# A nanobody against the helix and strand of a DUF3194 protein

The surface this nanobody covers is a helix and a neighboring beta strand on a DUF3194 domain-containing protein from Methanobrevibacter. It combines hydrophobic patches, exposed backbone and many acidic side chains. Every structure and every effect on binding described here is computed rather than measured.

Target sequence: MSKLKKLSDEDLSIISNEFGLILEKEVSKVISTKELEDLDLDITLIYENDQLDVDVDLGVLPDKLSNITEKSLDIAIDEAYLRFDSFIDDNYRV

Starting nanobody: QVQLVESGGGLVQPGRSLRLSCAASGYISDDTPMAWYRQAPGKQRELVASIVSRSITVYADSVKGRFTISRDNGKNTVYLQMNSLKPEDTAVYYCNVDQLKYWGQGTQVTVSS

In silico complex, binder last:
Amino acid sequence: MSKLKKLSDEDLSIISNEFGLILEKEVSKVISTKELEDLDLDITLIYENDQLDVDVDLGVLPDKLSNITEKSLDIAIDEAYLRFDSFIDDNYRV
Amino acid sequence: QVQLVESGGGLVQPGRSLRLSCAASGYISDDTPMAWYRQAPGKQRELVASIVSRSITVYADSVKGRFTISRDNGKNTVYLQMNSLKPEDTAVYYCNVDQLKYWGQGTQVTVSS
Repeated sequence: MSKLKKLSDEDLSIISNEFGLILEKEVSKVISTKELEDLDLDITLIYENDQLDVDVDLGVLPDKLSNITEKSLDIAIDEAYLRFDSFIDDNYRV
Repeated sequence: QVQLVESGGGLVQPGRSLRLSCAASGYISDDTPMAWYRQAPGKQRELVASIVSRSITVYADSVKGRFTISRDNGKNTVYLQMNSLKPEDTAVYYCNVDQLKYWGQGTQVTVSS
């Protein structure tokens, strides 16, 4: 079983930026640029005990979204996690 | 070429707030990531918060809900609002622009009774 390598501050910077770009790309598939400008997407990066976790929070706007739009965003976030897992597997597992 | 100057650090009691500023000289596009890192004595430098793209921010778990990163593109300035400060937040805070490329000199934040 491959393990996550020990991550430096350089690694975490690259990883956080890459997740942000992946998330923006997937979200943009399901909402317009105008709708995206109205969102706050907060990523929480957790690196403890050689484990990396990433959490996405929609910030303060979820009550203003329709149920259909919110469901589409959840799907996009799930896709972003899948793409991110592949990125980590390719570059940061030993 | 970009030069960065941090300000706003200091000595504060636990539970208080500080606001850090980082002014950049030169052109910074709206898409260039801006971030705050910190380094405590004897520890590696760690990410605190980053504006990665136009709508996406990243926070370390230890500061989520207490710290807020923001930027003023008209002033080429990134801010870190630090609320509910704890002794564990004691560190030198560094401004970073363009994913580890440009660094400020650091500003000391000390949280102590």

Numbering runs sequentially along each chain and follows no antibody convention. Substitutions are always in the binder, and each mutant is compared with the working design, the best so far.

At the start, the binder's CDR2 loop lies along the strand, with Ser55, Thr57 and Tyr59 pairing backbone to backbone with target Leu41, Ile43 and Leu45. Binder Val52, Ile56 and Val58 face the helix, which CDR3 also touches.

## CDR2 between helix and strand

The predicted effect of changing arginine 54 to alanine and isoleucine 56 to valine is neutral for binding, so the working design stays. The salt bridge to target Glu37 disappears. The shorter valine keeps target Gly20, Leu41 and Ile43 but no longer reaches Leu23 or Glu24. The lost contacts appear dispensable here.

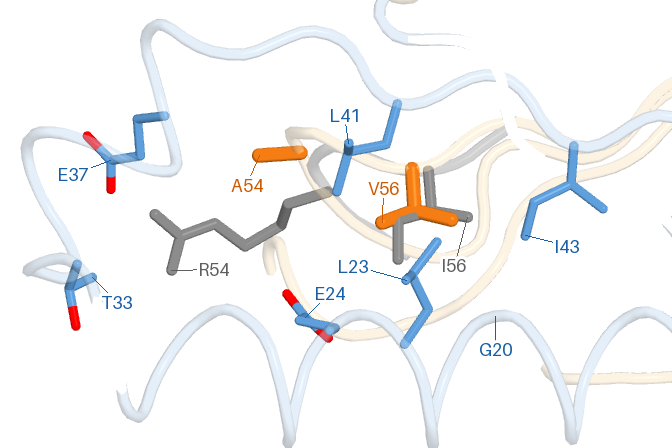
Arginine 54 to alanine and isoleucine 56 to valine near target Gly20, Leu23 and Glu37, with old side chains gray, new ones orange and target residues blue. Dashes in these pictures mark polar contacts in a single prediction; the text follows the consensus of the predictions, so the two can differ.

When proline 33 to leucine, serine 55 to tryptophan and isoleucine 56 to tyrosine are introduced, predicted binding is greatly weakened. No reliable complex emerges. Ser55 had hydrogen-bonded to the backbone of target Leu36, and Ile56 had filled the space between helix and strand. Two aromatic rings may be too bulky there.

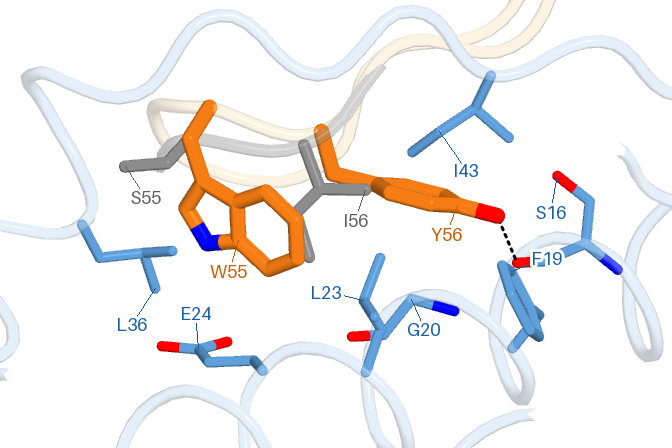
Serine 55 to tryptophan and isoleucine 56 to tyrosine near target Gly20, Leu23 and Leu36.

With proline 33 to arginine, serine 53 to glutamate and tyrosine 59 to histidine, modelled binding declines sharply. The binder cannot be placed with confidence. Ser53 had hydrogen-bonded to target Glu24, so charge repulsion is a plausible cause, though the three changes cannot be separated.

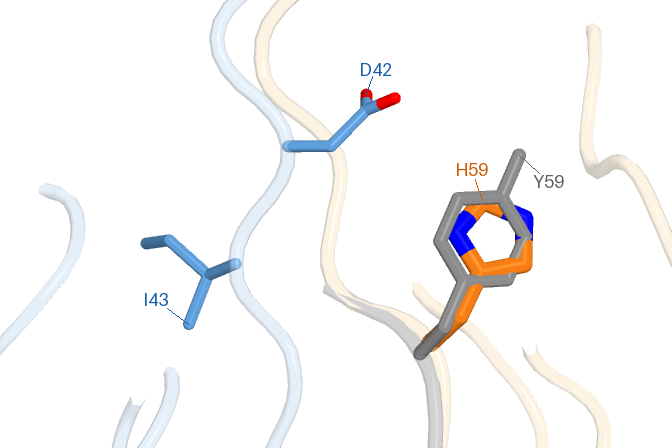
Tyrosine 59 to histidine, overlaid on the working design's pose, beside target Asp42 and Ile43.

Following threonine 57 to tyrosine and valine 58 to lysine, the complex shows severely impaired binding in the prediction. Its arrangement becomes uncertain. Thr57 had hydrogen-bonded to target Asp42, while Val58 had rested against target Ser16 and Ile43, where a long, charged side chain probably fits poorly.

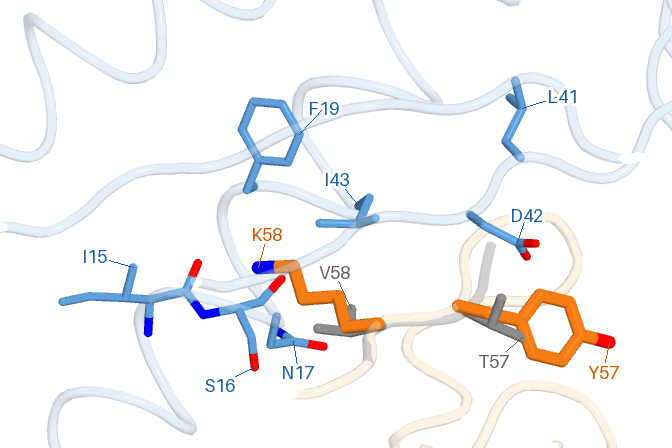
Threonine 57 to tyrosine and valine 58 to lysine, overlaid on the working design's pose, near target Ser16, Asp42 and Ile43.

If valine 52 to leucine and threonine 57 to serine go ahead, the working design is expected to be outperformed by a wide margin. Leu52 keeps target Asn17 but leaves Gly20. Ser57 retains the backbone pairing without the hydrogen bond to target Asp42, against which binder Tyr59 now rests. The contacts, mostly losses, do not explain the gain. Both substitutions are carried forward.

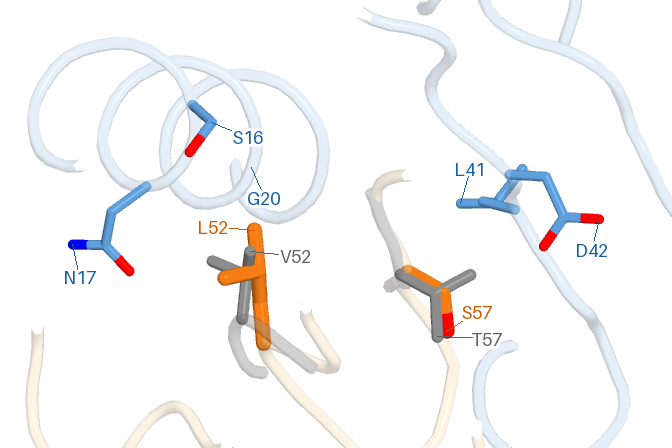
Valine 52 to leucine and threonine 57 to serine near target Asn17, Gly20 and Asp42.

## The strand edge and its flanks

The computed effect of serine 53 to glutamate, isoleucine 56 to leucine and serine 57 to histidine is strongly unfavorable. No dependable binding geometry is found. An acid again replaces the serine near target Glu24, while two residues along the paired strand change shape, and any of these could contribute.

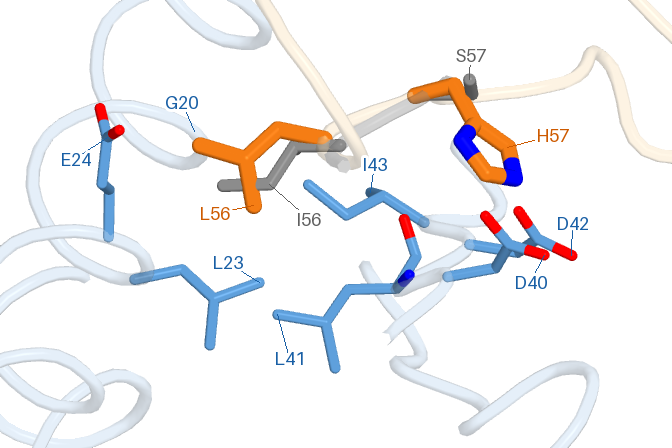
Isoleucine 56 to leucine and serine 57 to histidine, overlaid on the working design's pose, near target Gly20, Leu41 and Asp42.

When isoleucine 56 to methionine and tyrosine 59 to isoleucine are introduced, predicted binding is weakened. Met56 adds target Leu23 to its contacts, and Ile59 keeps the backbone pairing while shifting from target Asp42 to Thr44. Binder Val58 loses target Ser16. Methionine's extra reach does not secure a better interface in this combination.

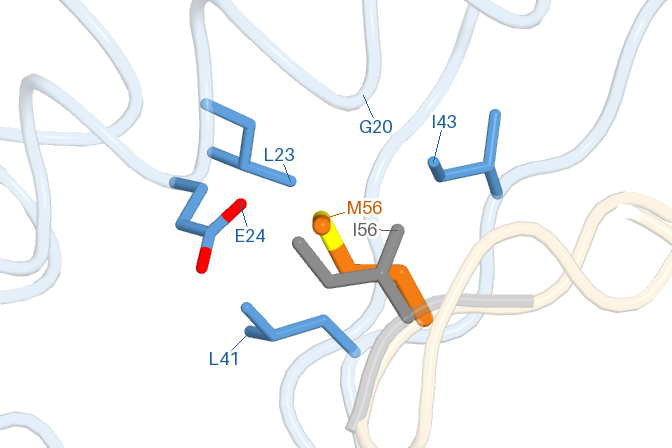
Isoleucine 56 to methionine among target Gly20, Leu23, Glu24 and Leu41.

With arginine 54 to tyrosine and tyrosine 59 to leucine, modelled binding falls steeply. Position 54 loses target Glu37, and Leu59 pairs with target Ile43 but no longer with Leu45. These modest losses do not readily account for so large a drop.

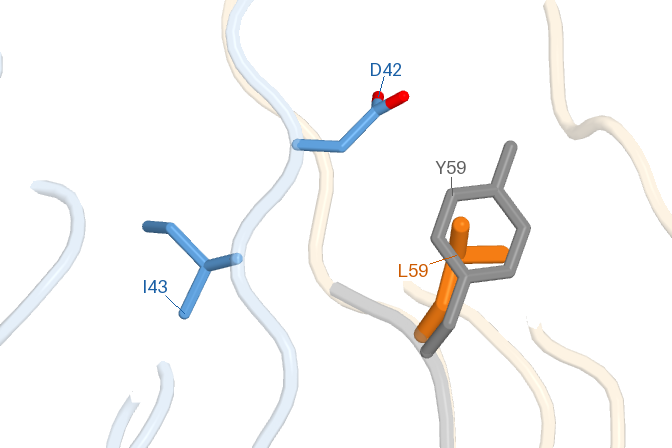
Tyrosine 59 to leucine beside target Asp42 and Ile43.

Following proline 33 to asparagine, serine 57 to glutamate and tyrosine 59 to phenylalanine, the complex is predicted to bind much less well. Asn33 only grazes the target, as proline did, and Phe59 preserves the tyrosine's contacts. Glu57 keeps its backbone bonds but brings a negative charge close to target Asp40 and Asp42, making repulsion the likeliest explanation.

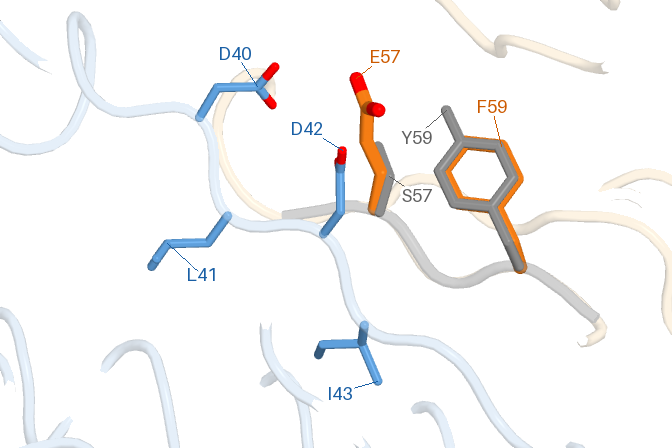
Serine 57 to glutamate and tyrosine 59 to phenylalanine near target Asp40, Asp42 and Ile43.

If proline 33 to arginine, isoleucine 56 to phenylalanine and tyrosine 59 to arginine go ahead, the working design is expected to remain by far the better binder. The mutant has no convincing placement. As with tyrosine earlier, a ring at 56 may crowd the space beside target Gly20 and Leu41.

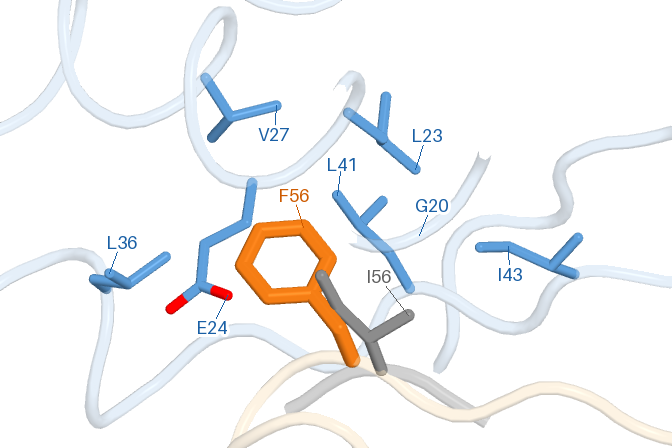
Isoleucine 56 to phenylalanine near target Gly20, Leu23 and Leu41.

The predicted effect of arginine 54 to glycine, serine 55 to leucine and serine 57 to isoleucine is highly unfavorable. The docking is unresolved. Leucine cannot make the side-chain hydrogen bonds that Ser55 offered the backbone of target Leu36 and Leu39, and isoleucine puts a nonpolar group beside the acidic strand.

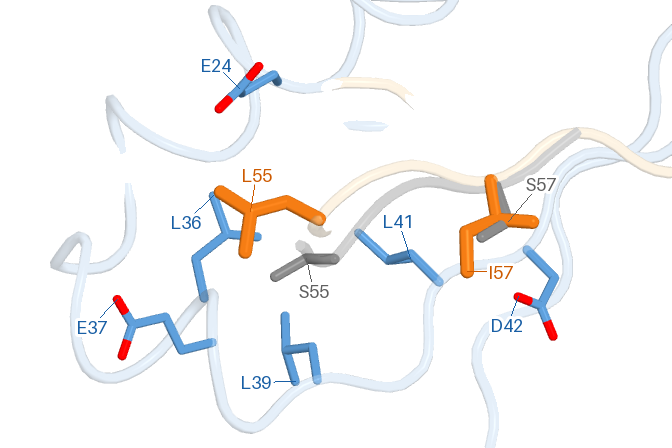
Serine 55 to leucine and serine 57 to isoleucine near target Leu36, Leu39 and Asp42.

## CDR3, CDR2 and the helix face

When tyrosine 59 to histidine, glutamine 99 to isoleucine and leucine 100 to glycine are introduced, predicted binding is improved. His59 gains a hydrogen bond to target Asp42, although its pairing with Leu45 lapses. Ile99 trades target Ser13 and Asn17 for hydrophobic contact with Leu21, and Gly100 lets go of the helix. Binder Tyr37 and Gln44 form new hydrogen bonds to target Asn17 and the Asp9 backbone, respectively, suggesting a small reseating.

All three substitutions are carried forward, and none can be credited alone. His59 also appeared in a much poorer mutant, so its companions matter.

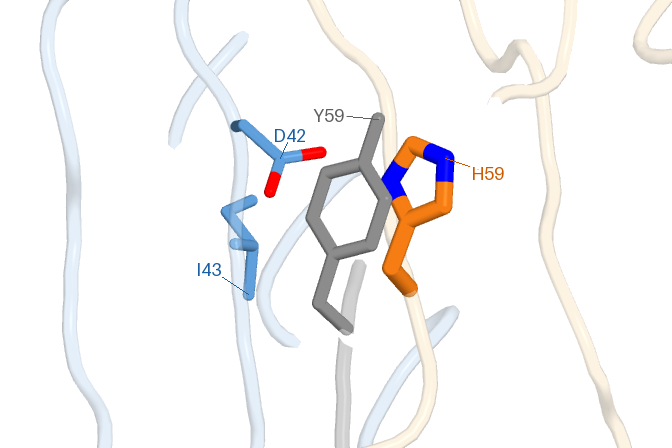
Tyrosine 59 to histidine beside target Asp42 and Ile43.

With arginine 54 to lysine, serine 55 to leucine and valine 58 to phenylalanine, modelled binding declines. Lys54 leaves target Glu37, and Phe58 keeps the valine's partners. Leu55 spreads across target Glu24, Val27, Leu36, Leu39 and Leu41 but forfeits the hydrogen bond to the Leu36 backbone, which added packing may not repay. Binder Ser50 also loses its bond to target Asn17.

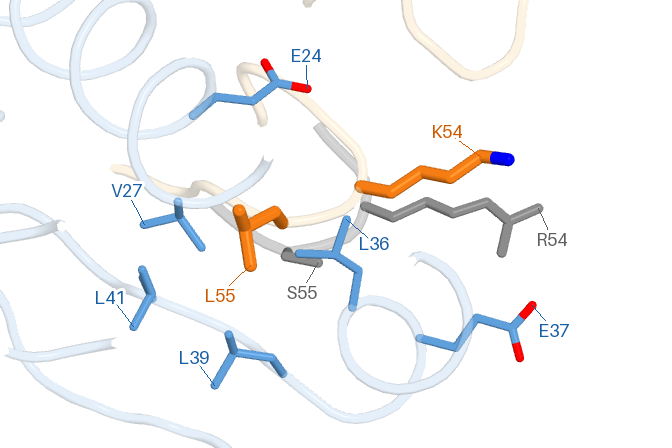
Arginine 54 to lysine and serine 55 to leucine near target Val27, Leu36, Glu37 and Leu39.

Following leucine 52 to isoleucine, serine 55 to threonine and serine 57 to threonine, the complex shows improved binding in the prediction. Ile52 adds target Leu21 to Asn17 and Gly20. Thr55 retains the hydrogen bond to the target Leu36 backbone while packing against Leu39 and Leu41, so it plausibly serves both polar and nonpolar needs. Thr57, the starting residue restored, bonds to target Asp42 as serine had come to do, and binder Ser53 regains its bond to target Glu24. All three substitutions join the working design.

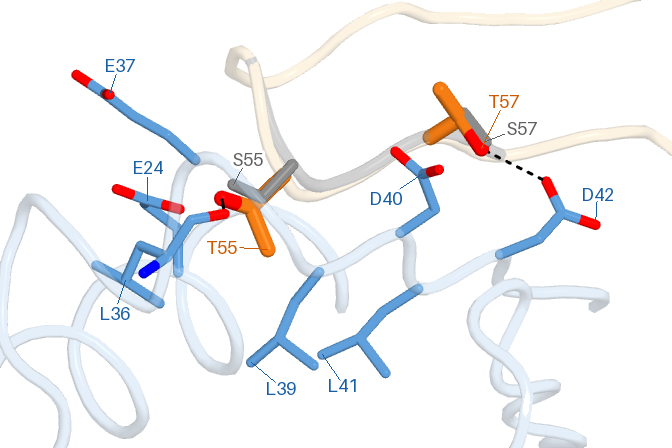
Serine 55 to threonine and serine 57 to threonine near target Leu36, Leu39, Leu41 and Asp42.

## Side chains along the paired strand

If arginine 54 to proline and valine 58 to histidine go ahead, the working design is expected to stay far ahead. No trustworthy complex forms. Arg54 was only brushing the target, but proline may distort the CDR2 turn, and histidine may suit the site at target Ser16 and Ile43 poorly.

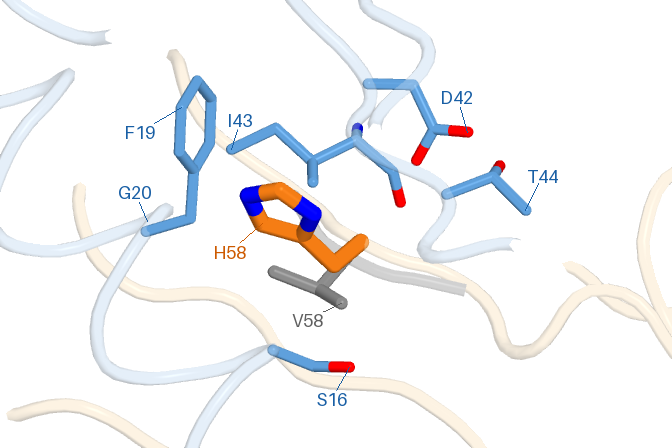
Valine 58 to histidine, overlaid on the working design's pose, near target Ser16, Phe19 and Ile43.

The computed effect of isoleucine 52 to methionine and threonine 57 to lysine is unfavorable. Met52 extends to target Glu24, and Lys57 exchanges the hydrogen bond with target Asp42 for a salt bridge with Asp40. The cost of ordering two flexible side chains may outweigh these gains.

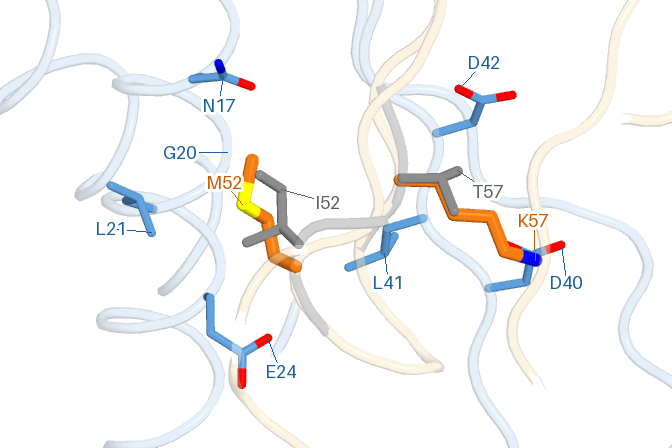
Isoleucine 52 to methionine and threonine 57 to lysine near target Leu21, Glu24, Asp40 and Asp42.

When serine 53 to aspartate, valine 58 to phenylalanine and histidine 59 to asparagine are introduced, predicted binding is much weakened. The binder's position is left in doubt. Phe58 allowed a defined complex earlier, so suspicion falls more on an acid facing target Glu24, or on losing the histidine at target Asp42.

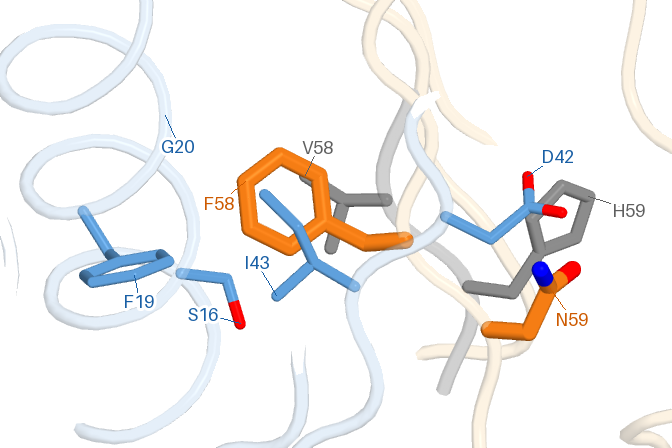
Valine 58 to phenylalanine and histidine 59 to asparagine near target Ser16, Asp42 and Ile43.

## The whole interface

The best design overall differs from the start by Ile52, Thr55, His59, Ile99 and Gly100. Its interface is modelled with confidence, and it is predicted to bind far better than the starting nanobody.

Final nanobody: QVQLVESGGGLVQPGRSLRLSCAASGYISDDTPMAWYRQAPGKQRELVASIISRTITVHADSVKGRFTISRDNGKNTVYLQMNSLKPEDTAVYYCNVDIGKYWGQGTQVTVSS

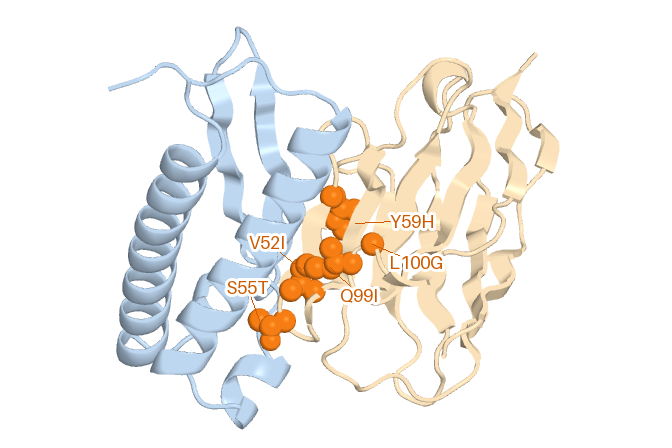
The final complex, with the target pale blue, the binder pale orange and side chains that differ from the start as orange spheres.

Because substitutions always came in groups, preferences at single positions are inferences. The predictions favor a CDR2 strand that pairs through positions 55, 57 and 59 with target Leu41 and Ile43. They favor small hydroxyl side chains at 53, 55 and 57, bonding to target Glu24, the Leu36 backbone and Asp42, respectively, with histidine at 59 also engaging Asp42.

Toward the helix, they favor branched aliphatic residues: isoleucine or leucine at 52, isoleucine or valine at 56, valine at 58 and isoleucine at 99. The binder's framework supports these, with Tyr37 bonding to target Asn17 and Lys64 forming salt bridges with target Asp55 and Asp57. The salt bridge from binder position 54 appears optional.

The predictions disfavor acids at 53 and 57, rings at 55 through 58, loss of the hydroxyl at 55, and long, flexible replacements that add contacts without evidently improving the fit.